# Fitting a helical minibinder to translationally-controlled tumor protein

How does a helix hold on to an exposed patch of β-strands? This site on translationally-controlled tumor protein offered methionine, valine and tyrosine side chains to cover, but mixed them with hydroxyls, charges and backbone groups. A binder had to bury the greasy atoms without leaving the polar ones stripped of water and short of a partner.

Here was the target: MIIYRDLISHDEMFSDIYKIREIAGGLCLEVEGKMVSRTEGNIDDSLIGGNASAEGPEGEGTESTVITGVDIVMNHHLQETSFTKEAYKKYIKDYMKSIKGKLEEQRPERVKPFMTGAAEQIKHILANFKNYQFYIGENMNPDGMVALLDYREDGVTPFMIFFKDGLEMEKC

And here was the starting binder, 63 residues long: NPERRIMKELIEILEALAEIFKGDKTGQLALFPVYVRLNKAARQMDDDEALEKLAEIKKRYFN

Computed backbone of the complex, before any changes:
Amino acid sequence: MIIYRDLISHDEMFSDIYKIREIAGGLCLEVEGKMVSRTEGNIDDSLIGGNASAEGPEGEGTESTVITGVDIVMNHHLQETSFTKEAYKKYIKDYMKSIKGKLEEQRPERVKPFMTGAAEQIKHILANFKNYQFYIGENMNPDGMVALLDYREDGVTPFMIFFKDGLEMEKC
Amino acid sequence: NPERRIMKELIEILEALAEIFKGDKTGQLALFPVYVRLNKAARQMDDDEALEKLAEIKKRYFN
């Protein structure tokens, strides 16, 4: 199993269980998910210390026991954030600089392709800005990657877009 | 603005249905695409009031 972590925050962003394809000339990974609905119970720690069979989660977790959304987001605890177009421009400038710095140290041959490709991809993102929702890793590190969420033309099949050079792969 | 009034009415309907199907996986899975479509439309319209209400609905009923 391969985990894709944010190179900056080390947050788990997704894994190899999804349909993954390269887009934008290999600059980005497009990860296709699905809408899911799951039952999640809450267990109160004060109840666990007593008779577990008599203190099942129904007494504490009846509120909001069904969680519905995009599987990628739910599985990896991705957090929705919002941007104005201007705020995204400021964020992405600093982000590109951070990834460039990492590449200069670790994979210097990737610097030019990344910077050239990222500029083109950012132009595309800004031209289609209102199509996207924005997600960050579980720990909400403001310096980390912002992933984009959109849906196929069917209106139900979600996909997310990640910068490939901003990810590190971990074999588990 | 007739488009904003229609948006508000559609969101109120979504909220009522989400309450009825609270705890129902099949119902919620059917309603989530409606939420997604209204959210995208509200973004295209820059309807901040609609977006705030849709965020409340998502948090309360889907997340």

All the structures and binding outcomes we will follow were computed, and none was measured.

In the starting model, the binder's second helix lay across the site. Its K25, Q28, L29, F32 and P33 gathered around target M35, S37, V66 and T68, while its V36 met target Y151. Farther along, binder K40, R43, Q44 and D46 made polar contacts around target K130, N131 and D150. A script chose the mutations and built each variant from the running best.

## L29Q, V36L and F62L

Together, these mutations made predicted binding far worse. Binder L29 had rested against target M35, V36 and S37, binder V36 against target Y151, and binder F62 against target T68. The variant could not be placed reliably. A polar glutamine may have suited the greasy patch poorly, but any of the three mutations could have been responsible.

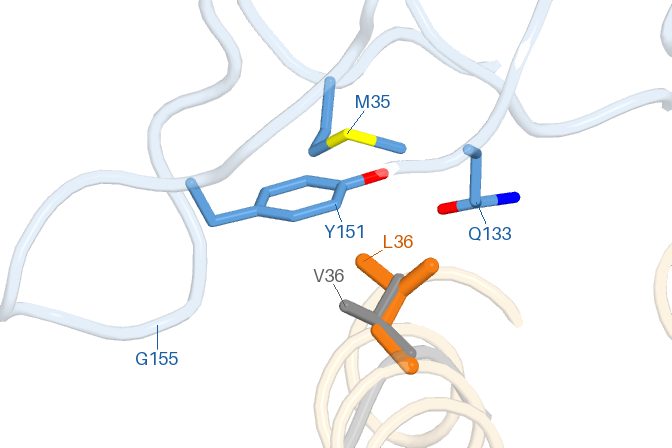
Binder V36L is shown near target M35, Q133 and Y151, with the old side chain gray, the new one orange and target residues blue. Dashes in these pictures mark polar contacts in a single prediction; the text follows the consensus of the predictions, so the two can differ.

## K22E, N39S and K58R

With these mutations in place, the running best remained by far the better predicted binder. Binder K22 had made no steady contact, N39 had only grazed target Q133, and binder K58 had just reached target E80 and Y135. Such light contacts did not explain why the variant lacked a dependable pose.

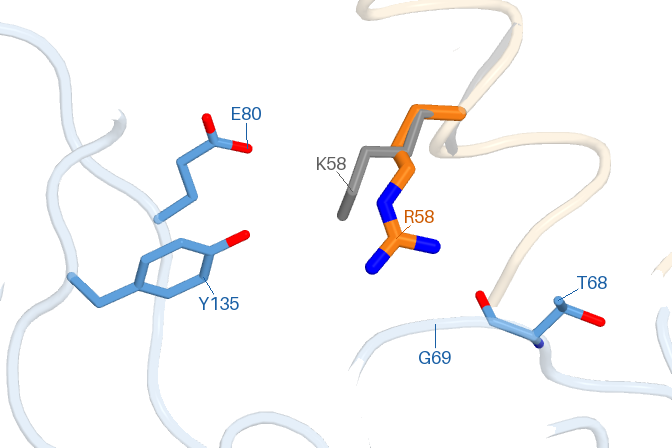
Binder K58R is shown near target E80 and Y135, with the variant laid onto the earlier design's pose.

## F32Y

Next to the running best, the F32Y variant was predicted to bind about equally well. Tyrosine covered target M35, T68 and G69, just as phenylalanine had. Presumably the shared ring did the work and the hydroxyl added little. Phenylalanine stayed.

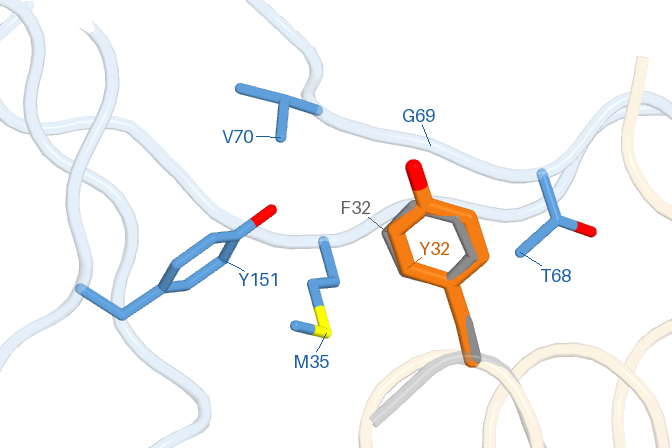
Binder F32Y is shown beside target M35, T68, G69, V70 and Y151.

## K25Y and R43D

This pair seemed to hurt predicted binding badly, leaving no trustworthy pose. Binder K25 had lain along target S37, R38 and V66, and binder R43 had hydrogen-bonded to the backbone of target K130, N131 and Y132. Aspartate has neither arginine's reach nor its hydrogen-bond donors, which offered one explanation, although the bulky tyrosine could also have contributed.

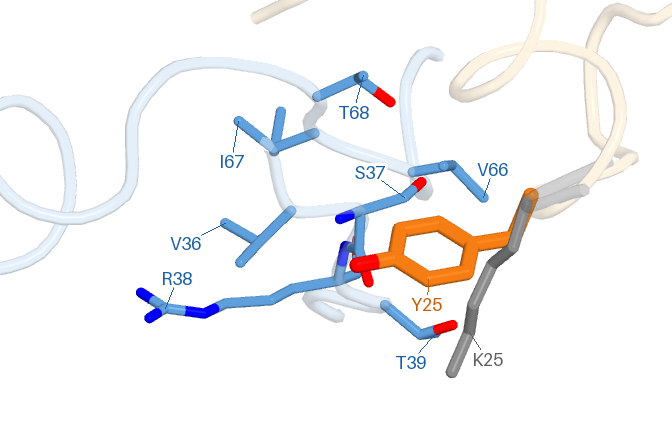
Binder K25Y is shown near target S37, R38, T39 and V66, with the variant superimposed on the earlier pose.

## K40N

Think of K40N as a large downgrade to predicted binding. Binder K40 had leaned against target N131 and formed a salt bridge with target D150. With asparagine there, no convincing arrangement emerged. Since this mutation came alone, we could infer that lysine's length, its charge or both mattered.

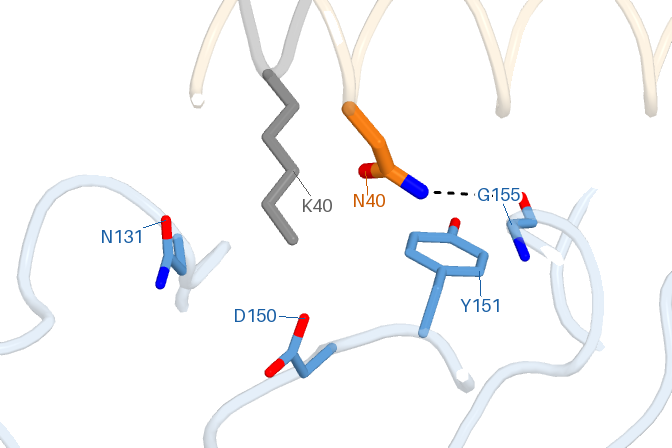
Binder K40N is shown with target N131, D150, Y151 and G155.

## Q28N, F32A and P33W

Computed affinity following these mutations turned out lower. Binder N28 kept the hydrogen bond to target T68 but no longer nestled against it. Binder A32 reached only T68, giving up target M35 and G69, while binder W33 met target M35 and V156 as proline had.

Elsewhere, binder F62 let go of target T68, and new polar contacts from binder K25 and K58 did not make up the difference. Losing the ring at position 32 was a plausible cost, though it was not tested alone.

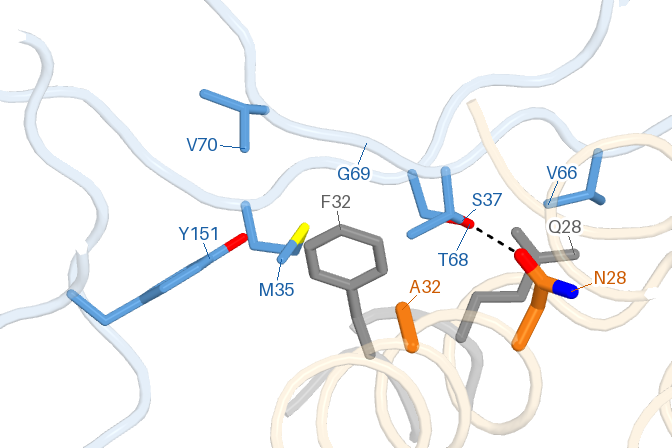
Binder Q28N and F32A are shown among target M35, V66, T68 and G69.

## K58F

K58F made the binder's modelled grip far weaker, and its placement became uncertain. The lysine, on the third helix, had only brushed target E80 and Y135. Even so, a positive charge near that glutamate may have been useful, and phenylalanine could not supply one.

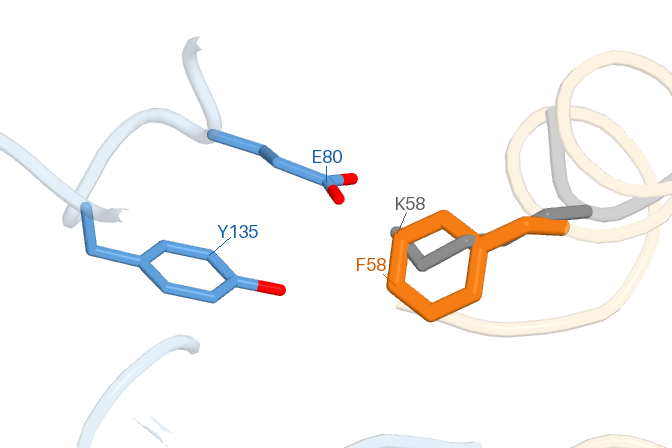
Binder K58F is shown beside target E80 and Y135.

## Q28N, P33K and V36P

Once these mutations went in, the running best was still the better predicted binder by a wide margin. Binder N28 retained the hydrogen bond to target T68, binder K33 still met target M35 and V156, and binder P36 touched target M35 as well as Y151. Binder R37 and K58 gained polar contacts, while F62 lost its backbone hydrogen bond to target T68.

These exchanges hardly explained so large a drop. Proline lacks the backbone NH that a helix needs, so V36P may have strained the second helix.

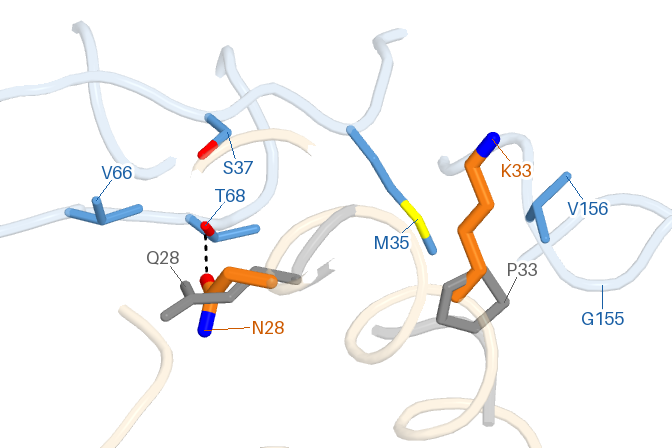
Binder Q28N and P33K are shown with target M35, V66, T68 and V156.

## L29N, V36W and N63F

Beside the running best, this variant was predicted to bind far worse, with no reliable docking position. Binder L29, which had covered target M35, V36 and S37, became polar. Binder V36, against target Y151, became much larger, and binder N63, at the fringe of target I67 and T68, became aromatic. Lost hydrophobic contact and crowding were both possible causes.

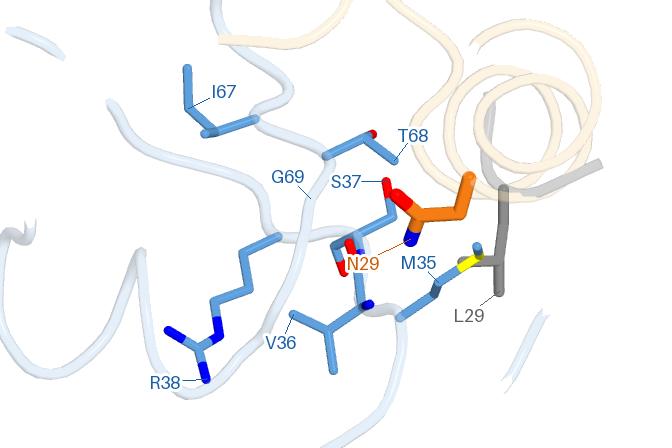
Binder L29N is shown near target M35, V36 and S37, with the variant overlaid on the earlier pose.

## K25N

K25N seemed about neutral for predicted binding. Lysine had stretched along target S37, R38 and V66. Asparagine kept the V66 contact and hydrogen-bonded to target S37 and T39, apparently a fair trade of surface contact for polar bonds. The starting design remained the running best.

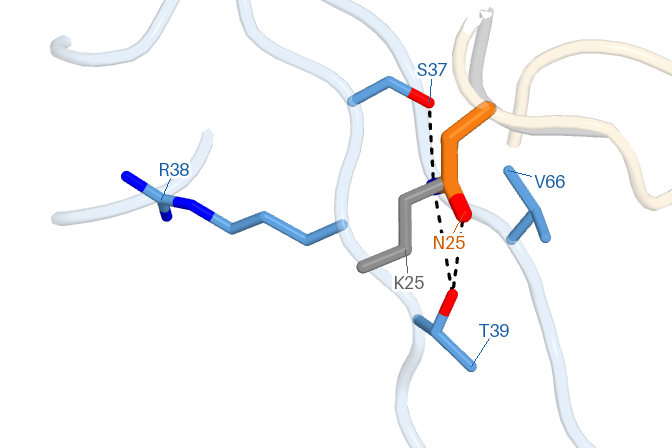
Binder K25N is shown beside target S37, R38, T39 and V66.

## K25E and P33K

Think of this pair as a predicted upgrade to binding. Binder E25 kept lysine's contacts with target S37, R38 and V66, and added a backbone hydrogen bond to S37 and hydrogen bonds to both the backbone and side chain of target T39. A carboxylate accepts such bonds well, and the positive charge of target R38 may have welcomed it. Binder K33 lay against target M35 and V156, as proline had, and may have suited the helix better.

Binder F32 also gained target V70, binder V36 gained target M35, and binder K58 formed a salt bridge with target E80. Meanwhile, binder K40 lost its contacts with target N131 and D150, suggesting that its salt bridge was not always essential, and binder Q44 lost its bond to N131. Neither mutation could take sole credit, and both were carried forward.

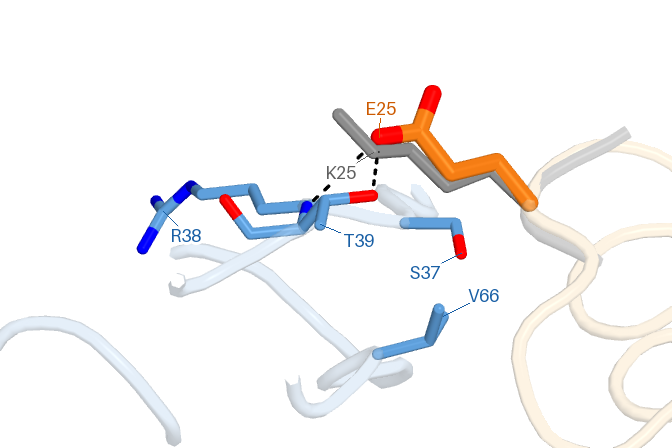
Binder K25E is shown beside target S37, R38, T39 and V66.

## V36K

Predicted affinity following V36K turned out far lower. The binder's valine had been tucked against target M35 and Y151, and the lysine variant found no credible pose. A long, charged side chain was probably hard to accommodate between those largely nonpolar neighbors.

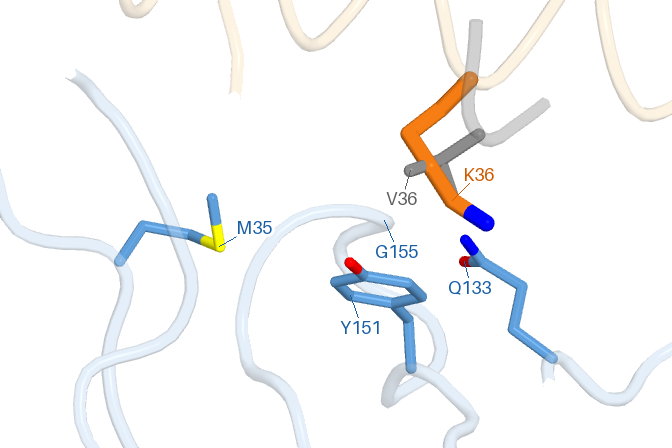
Binder V36K is shown with target M35, Q133, Y151 and G155.

## Q28M

Q28M made the design a better predicted binder. Glutamine had touched target V66 and T68 and hydrogen-bonded to T68. Methionine kept both neighbors without that bond, and binder Q44 regained its hydrogen bond to target N131.

Why might giving up a hydrogen bond help? A polar group must shed water to form one, so the net gain can be small. A flexible, nonpolar chain may have done more by covering the methyl groups of valine and threonine. Q28M joined the running best.

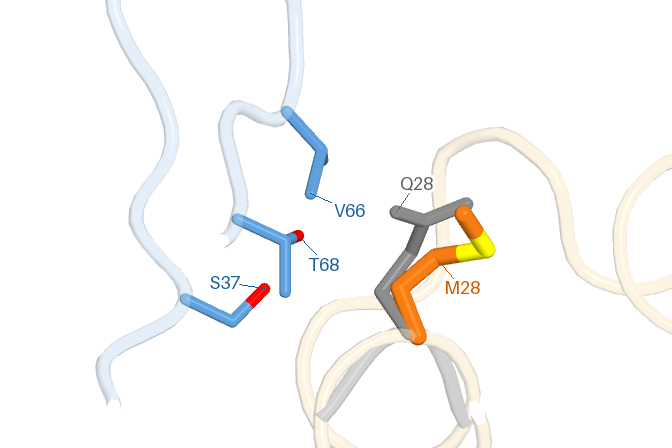
Binder Q28M is shown beside target S37, V66 and T68.

## L29F, F62L and N63D

When these mutations went ahead, the running best remained much the stronger binder in the calculation. Binder L29 had covered target M35 and V36, and binder F62 had touched target T68. By this stage binder N63 supplied the backbone hydrogen bond to T68 and also met target M74. The variant's position was unresolved, so crowding at position 29 could not be distinguished from disruption of the binder's tail.

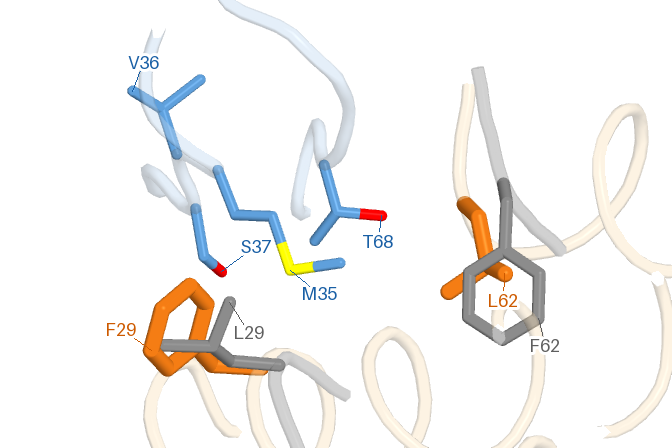
Binder L29F and F62L are shown with target M35, V36, S37 and T68.

## G27A

Compared with the running best, the G27A variant was expected to bind about equally well. Neither residue made steady contact with the target. Alanine generally favors a helix more than glycine does, but no benefit showed here, and glycine stayed.

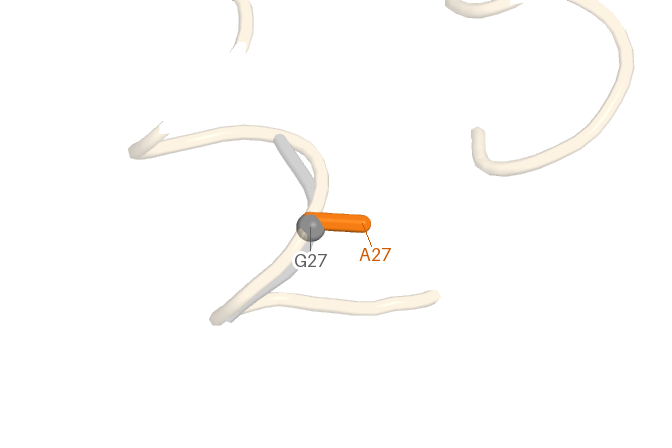
Binder G27A is shown with no target residue close enough to be drawn.

## I20K, T26E and V36A

This combination seemed to help predicted binding. Binder positions 20 and 26 had no lasting target contact before or after. Binder A36 kept target Y151 but gave up M35, and binder K40 recovered its contact with target N131 and its salt bridge with target D150.

The smaller alanine may have let the helix settle differently, although the new charges could also have acted indirectly. All three mutations were kept.

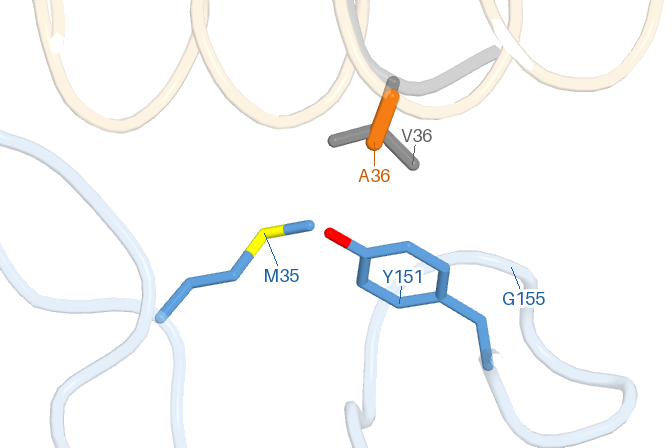
Binder V36A is shown beside target M35, Y151 and G155.

## I20K, K25E, T26E, Q28M, P33K and V36A together

The overall best design carried these six mutations and was predicted to bind far better than the start, with a confidently modelled interface.

Its sequence was: NPERRIMKELIEILEALAEKFKGDEEGMLALFKVYARLNKAARQMDDDEALEKLAEIKKRYFN

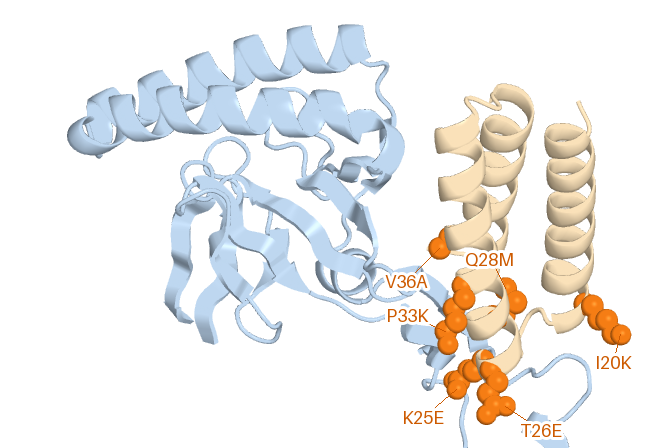
The whole final complex is shown with the target pale blue, the binder pale orange and the side chains that differ from the start as orange spheres.

So what did this target want from a binder? At the center, the predictions favored nonpolar cover: methionine at binder position 28 against target V66 and T68, leucine at 29 against target M35 and V36, and an aromatic ring at 32 across target M35, T68 and G69. Binder position 36, facing target Y151, appeared to suit a small, nonpolar residue compatible with a helix.

Around that center, they favored matched polar groups. Glutamate at binder position 25 bonded to target S37 and T39, though its benefit was seen only together with lysine at 33. Binder K40 and K58 faced target D150 and E80, binder R43 reached the target backbone at K130 and N131, and binder D46 paired with target K130. The binder's tail added a backbone hydrogen bond to target T68.

The clearest things to avoid, on these predictions, were lysine at binder position 36, asparagine at 40 and phenylalanine at 58. Replacing binder L29, F62 or R43, removing the ring at 32, and putting proline or a bulky hydrophobic residue at 36 also looked unfavorable, although those warnings came only from variants with several mutations.